# Editing a minibinder against a DUF192 protein

Our target is a DUF192 domain-containing protein from Castellaniella sp.

Here is its sequence: MTTSYLPRLTRAMTLAAIAAAAPAVAQNPLPEQALRVGPHTIRVERADTPYTQSQGLMYRHDLDEDAGMLFEFDATDTLCFWMKNTLIPLSIAFIHEQRIVDIQDMQPLTTESHCSAYPANQALEMNQGWFARHGIRVGDPIGKIPSVPPTPSGPGALNRDFAPQSPN

And here is the starting minibinder: MLYKVALVGQPPYSGQVPLSMAEAKELIRFLEAMEVSADELEAVRVDVEPPEVFPAKDFLKLKD

Folding the sequences together gives this model.
Amino acid sequence: MTTSYLPRLTRAMTLAAIAAAAPAVAQNPLPEQALRVGPHTIRVERADTPYTQSQGLMYRHDLDEDAGMLFEFDATDTLCFWMKNTLIPLSIAFIHEQRIVDIQDMQPLTTESHCSAYPANQALEMNQGWFARHGIRVGDPIGKIPSVPPTPSGPGALNRDFAPQSPN
Amino acid sequence: MLYKVALVGQPPYSGQVPLSMAEAKELIRFLEAMEVSADELEAVRVDVEPPEVFPAKDFLKLKD
Repeated sequence: MTTSYLPRLTRAMTLAAIAAAAPAVAQNPLPEQALRVGPHTIRVERADTPYTQSQGLMYRHDLDEDAGMLFEFDATDTLCFWMKNTLIPLSIAFIHEQRIVDIQDMQPLTTESHCSAYPANQALEMNQGWFARHGIRVGDPIGKIPSVPPTPSGPGALNRDFAPQSPN
Repeated sequence: MLYKVALVGQPPYSGQVPLSMAEAKELIRFLEAMEVSADELEAVRVDVEPPEVFPAKDFLKLKD
């Protein structure tokens, strides 16, 4: 009876490399809110934390025509954006005091910085050309529609709950 | 000590709240999980003049 058993502790390390499937997180939807842009109403996801602002629209494969992302910052300054890992062509409008101060087109998968020509504290990303197609120009107003109390974001497991989200 | 995270050779994203060293490290690690290489990132110390720049890979090694 010759039983040489190897300890089964050495599982192939194959699973560790596979577990690096971080791209799935890049598709997490954020709660949408209504935003007025000139005479138009759009739906925006809000990026108001360092994480959501850094992620932006990375890895999104499409964006509905009237959907966008509103970036909100605590201070007014020159804002600079990039298209790292961003797959769709975007236009960005830089916003100060509820008015557009600069609009730029950004090409997918580029890392060249797009900096606001004037100090801004918000930025709005839309499908490239959206502003031109809708007659939106520098100087046009952007206004939030009064929100209902914040609802819990979608399924909790998929949420980036950076703090306990309160519906109030 | 307060930091912002930026692309190598680019100004840090303005309007970000400056971060502690620990918070800036966490943001860099988050970006690595989003497939942004640390080689593309730097931490910029913004509470000194002139700002002090660290490659992200060196910054991650600093003691908190």

Every structure and binding effect here is a computational prediction, not a measurement.

## L7Y, L27A and F30E

Our template, the best design so far, is initially the starting binder. Its strand residue L7 rests on target W82. On its helix, L27 meets target P50 and Y51, and F30 meets target Y51 and Q55.

Under L7Y, L27A and F30E, predicted binding is impaired. No reliable pose emerges, but shrinking one side chain and charging another plausibly uncovers target Y51.

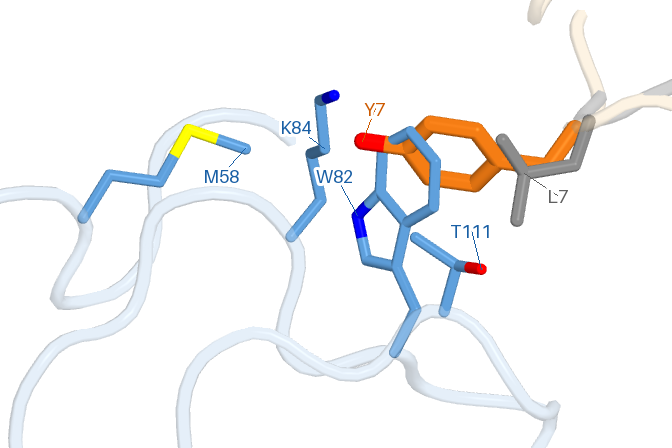
L7Y overlaid on the template's pose, with the old side chain gray, the new one orange, and target residues including W82 and T111 blue. Dashes in these pictures mark polar contacts in a single prediction; the text follows the consensus of the predictions, so the two can differ.

## L7A, E26R and L27M

We revisit the same leucines and add binder E26, which grazes target Y51. Relative to the template, L7A, E26R and L27M make the modelled interaction weaker. The placement is uncertain, though alanine may be too short to reach target W82.

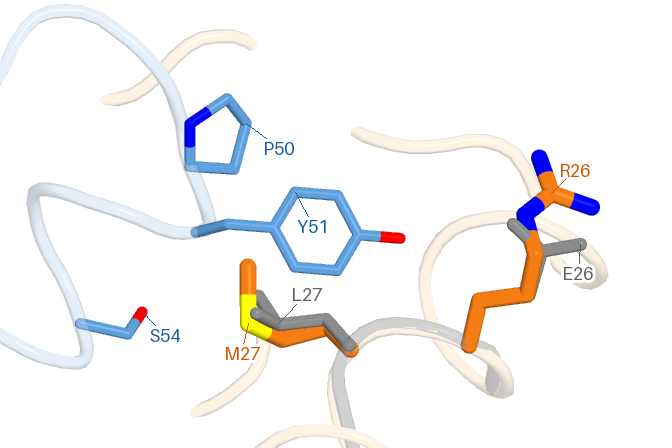
L27M and E26R overlaid near target P50, Y51 and S54.

## Y13S, E26Q and E35Q

Now take binder E26 with two loop residues: Y13 lies against target C80, and E35 hydrogen-bonds to target Y59 and, through its backbone, N85. The prediction is that Y13S, E26Q and E35Q make the design bind worse. Without a dependable pose, we cannot trace why.

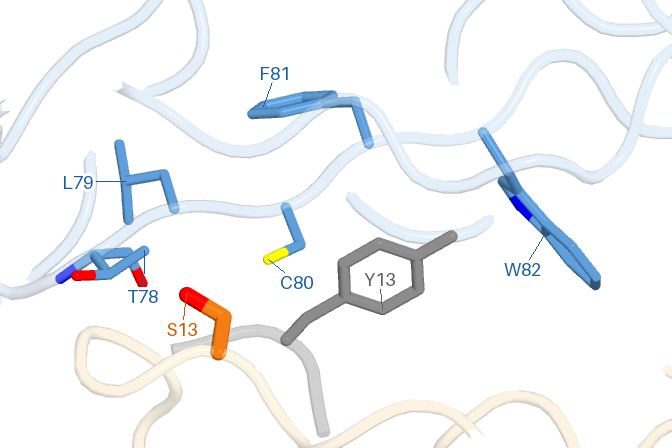
Y13S overlaid near target L79, C80 and F81.

## V17A and L31G

Binder V17, in a loop, brushes target D74, while helical L31 sits against target S54. With V17A and L31G, computed binding is impaired. The complex is unresolved, but glycine removes a side chain and may loosen the helix.

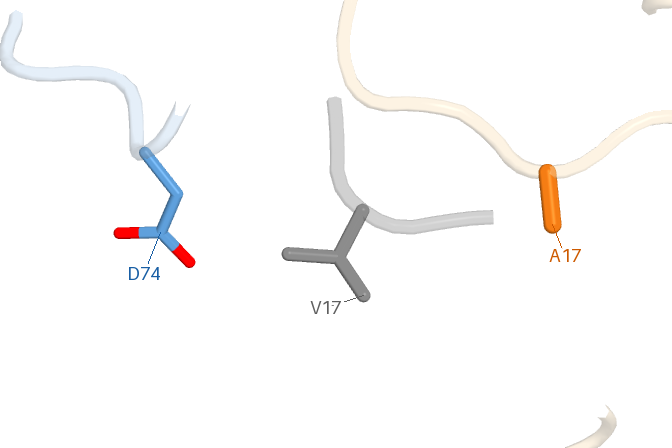
V17A overlaid near target D74.

## G15N and M34N

Binder G15 skims target loop residues D74 and A75, along with F73. M34, on the binder's helix, nestles among target A26, Q55, M58 and Y59, its backbone hydrogen-bonding to target Y59 and N85.

G15N and M34N make the predicted interaction weaker than the template's. We get no trustworthy pose, though a short polar amide probably fills methionine's niche poorly.

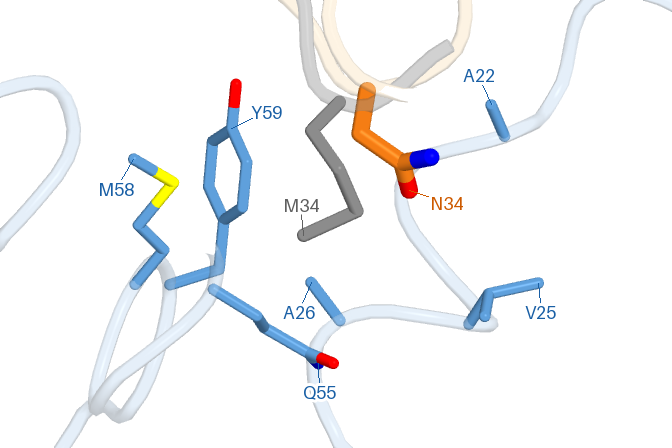
M34N overlaid near target A26, Q55, M58 and Y59.

## V17Y, M34A and E35A

Here we enlarge binder V17, beside target D74, and trim M34 and E35, which both engage target Y59 and N85. With V17Y, M34A and E35A, the design is expected to bind worse. Its position is unclear, and lost methionine packing is again a reasonable suspect.

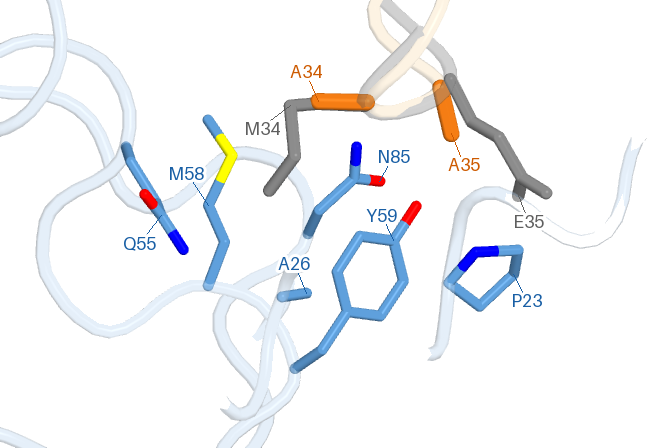
M34A and E35A overlaid near target M58, Y59 and N85.

## G15E, F30L and E40K

Binder G15 lies near target D74, F30 covers target Y51 and Q55, and loop residue E40 forms a salt bridge with target K84. Predicted binding under G15E, F30L and E40K is impaired. No pose is convincing, but both new charges could face like charges on the target.

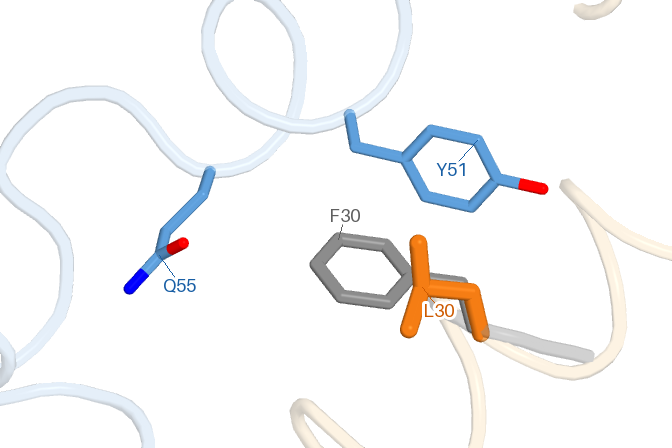
F30L overlaid near target Y51 and Q55.

## Q10H and E40Q

In the binder's loops, Q10 hydrogen-bonds to target S113, and E40 pairs with target K84. Relative to the template, Q10H and E40Q weaken the computed interaction. The new contacts are uncertain, although a neutral glutamine cannot keep the salt bridge, which may contribute.

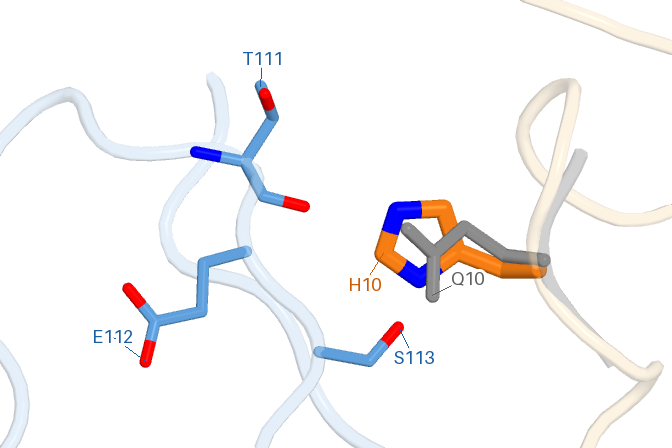
Q10H overlaid near target T111, E112 and S113.

## L27V, F30I and V36L

What about exchanging one hydrophobic residue for another? Binder L27 and F30 share target Y51, while loop residue V36 contacts target W82 and K84. L27V, F30I and V36L are predicted to make the design bind worse. With no settled pose, we can only suspect that beta-branched valine and isoleucine suit this helix poorly.

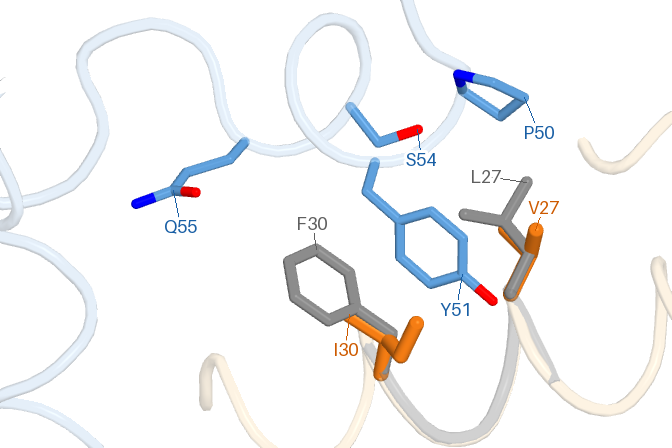
F30I and L27V overlaid near target P50, Y51 and Q55.

## Y13W, Q16E and L31P

Binder Y13 touches target C80, loop residue Q16 has no lasting partner, and L31 touches target S54. Under Y13W, Q16E and L31P, modelled binding is impaired. The binder cannot be placed reliably, perhaps because proline disrupts its helix.

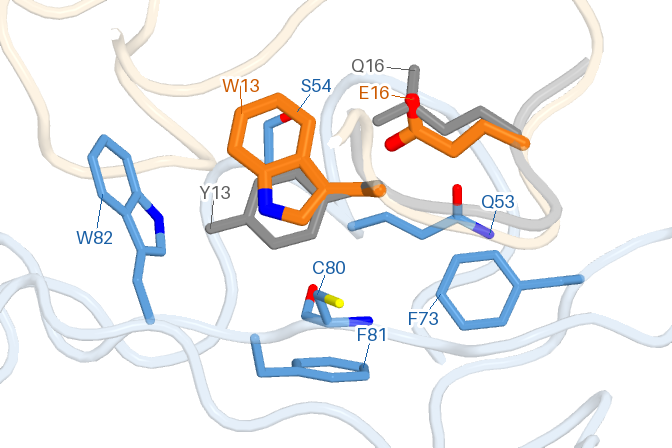
Y13W and Q16E overlaid near target Q53, F73 and C80.

## L31I and M34P

We stay on the binder's helix, with L31 against target S54 and M34 in its niche by target M58 and Y59. L31I and M34P make the predicted interaction weaker than the template's. The pose is doubtful, but proline could both distort the backbone and leave that niche unfilled.

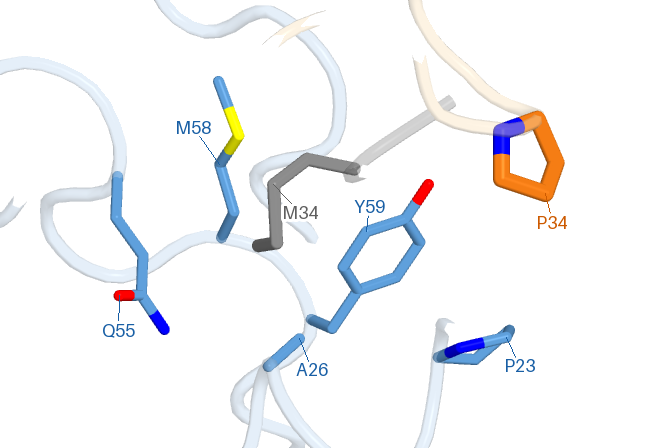
M34P overlaid near target Q55, M58 and Y59.

## Y13N and V17R

Still on the starting sequence, we return to binder Y13, against target C80, and V17, at the edge of target D74. The prediction is that Y13N and V17R make the design bind better, so it becomes our template.

The pose shifts. Binder N13 hydrogen-bonds to the backbone of target C80, while R17 only grazes target P50 and D74. An amide suits exposed backbone, which may explain the gain, though we cannot separate the edits.

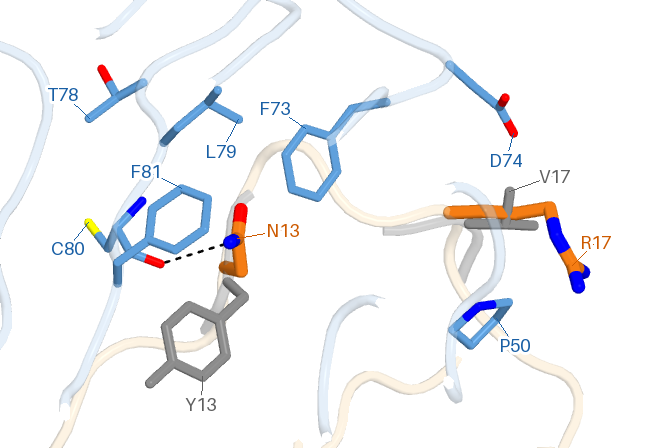
Y13N and V17R with target P50, D74 and C80.

## Q10K, F30H and M34F

In this template, Q10 hydrogen-bonds to target S113, and F30 covers target Y51 and Q55. Binder M34 fits against target Q55, M58 and Y59. Under Q10K, F30H and M34F, predicted binding is impaired.

Binder H30 keeps target Y51 and hydrogen-bonds to target Q55, but K10 finds no steady partner. Binder F34 still occupies the niche, yet loses the backbone hydrogen bond to target Y59. Those losses may outweigh the new contacts, including added packing by binder E26 and E35.

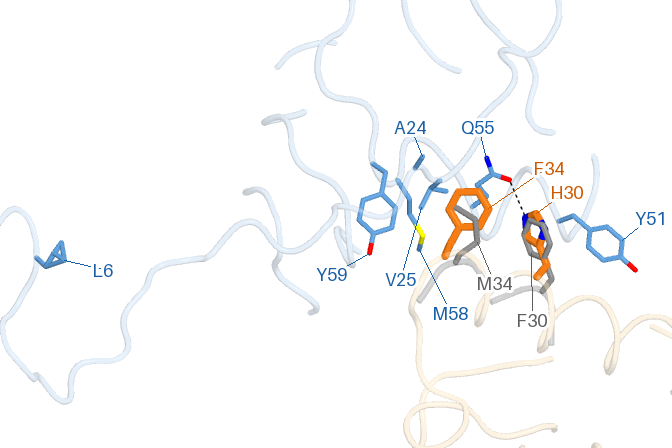
M34F and F30H with target Y51, Q55, M58 and Y59.

## S14R and E35L

Binder S14, in a loop, rests on target D77. Since the pose shifted, binder E35 only skims the target around P23, Y59 and N85. Relative to the template, S14R and E35L make the predicted interaction far stronger, and we carry both forward.

Binder R14 forms a salt bridge with target D77 and a backbone-to-backbone hydrogen bond with target T78. Binder L35 settles against target P23 and Y59, whose rings plausibly suit leucine better than a charge. Elsewhere, binder P11, N13 and L31 gain packing on target C80, F73 and W82, respectively.

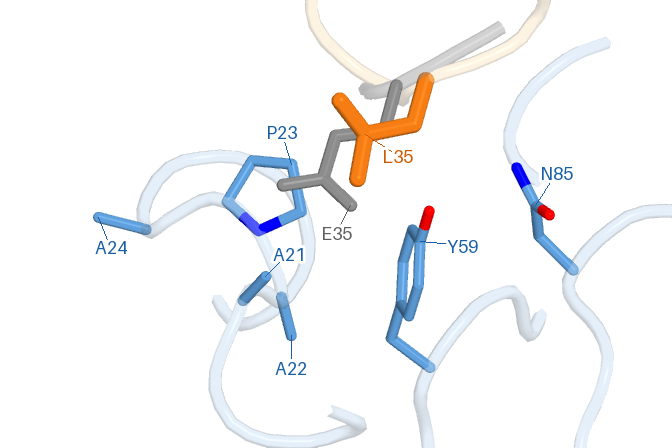
E35L with target P23, Y59 and N85.

## N13G and L35G

Binder N13 now lies against target F73 and L79 while bonding to the target's C80 backbone, and L35 covers target P23 and Y59. With N13G and L35G, the design is expected to bind far worse. No credible pose remains, possibly because glycine removes these side-chain contacts and makes both loops floppier.

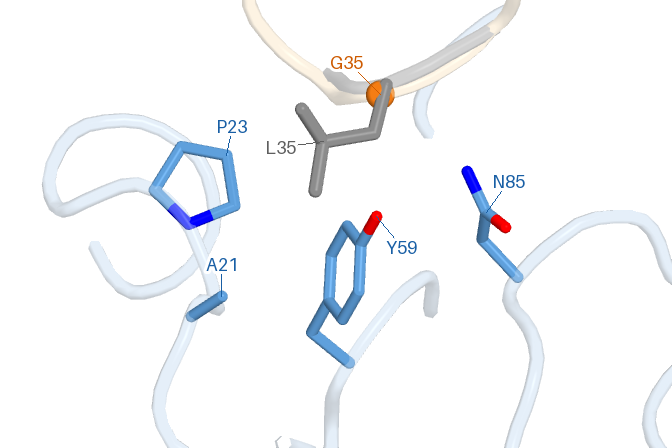
L35G overlaid near target P23, Y59 and N85.

## Q10T, R14M and V36I

Binder Q10 hydrogen-bonds to target S113, R14 engages target D77 and T78, and V36 leans on target K84. Under Q10T, R14M and V36I, computed binding is improved, and this becomes the template.

Notice that binder T10 gives up the hydrogen bonding, and M14 loses the salt bridge while keeping its backbone bond to target T78. Meanwhile, binder I36 reaches target M58, and G15 pairs backbone to backbone with target D74 and A75. Those gains may more than repay the losses.

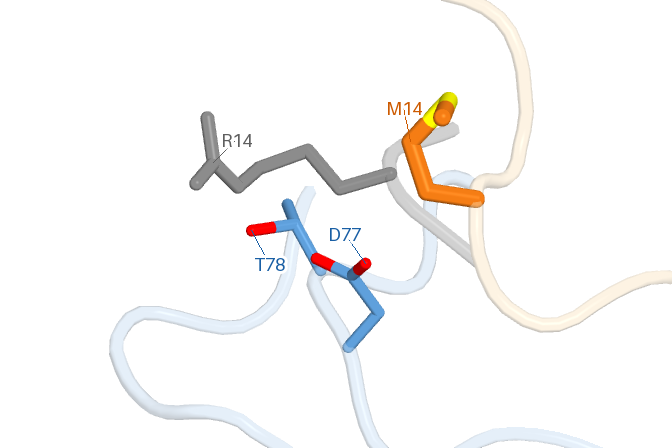
R14M with target D77 and T78.

## N13D and L31M

Binder N13 still contacts target F73, L79 and the C80 backbone, and L31 rests on target W82. Relative to the template, N13D and L31M make the modelled interaction far weaker.

The pose shifts, leaving binder D13 scarcely in contact and M31 against target S54. Binder I36 picks up target W82, but L7 loses target T111, and P11 loses target C80 and S113. Aspartate lacks asparagine's side-chain hydrogen-bond donor, a plausible cause, though L31M may share the blame.

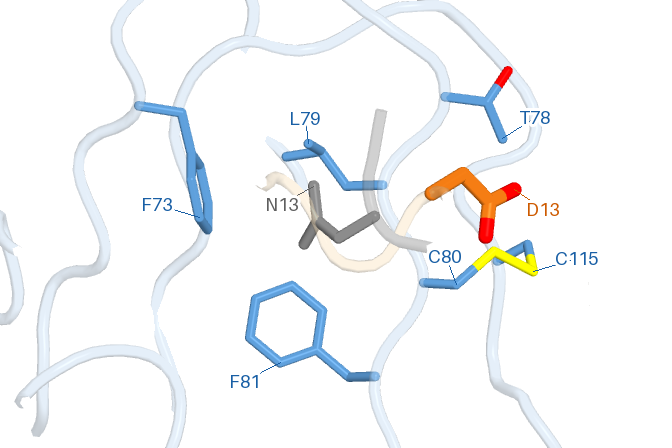
N13D with target F73, L79 and C80.

## The resulting binder and what this target wants

Our best design carries Q10T, Y13N, S14M, V17R, E35L and V36I. It is predicted to bind far better than the start, through a confidently modelled interface.

Here is its sequence: MLYKVALVGTPPNMGQRPLSMAEAKELIRFLEAMLISADELEAVRVDVEPPEVFPAKDFLKLKD

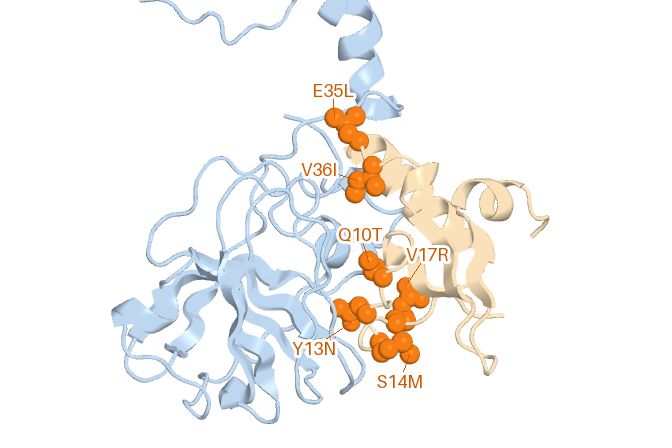
The whole final complex, with the target pale blue, the binder pale orange, and side chains that differ from the start as orange spheres.

So what do the predictions favor? Every design combines edits, so our reading of single positions is an inference.

First, they favor a binder loop that hydrogen-bonds to the target's backbone: a neutral amide at N13 for target C80, position 14 alongside target T78, and a small G15 beside target D74 and A75. Arginine and methionine both serve at 14, so a charge there seems optional.

Second, they favor hydrophobic cover. Binder L27 and aromatic F30 share target Y51, L7 and L31 share target W82, and flexible M34 fits by target M58 and Y59. Binder L35 and I36 extend that cover to target P23 and M58, while acidic E40 pairs with target K84.

Finally, the predictions argue against glycine or proline in the binder's helix, short replacements at 27 or 34, glycine at 13 or 35, aspartate at 13, and giving up the negative charge at 40.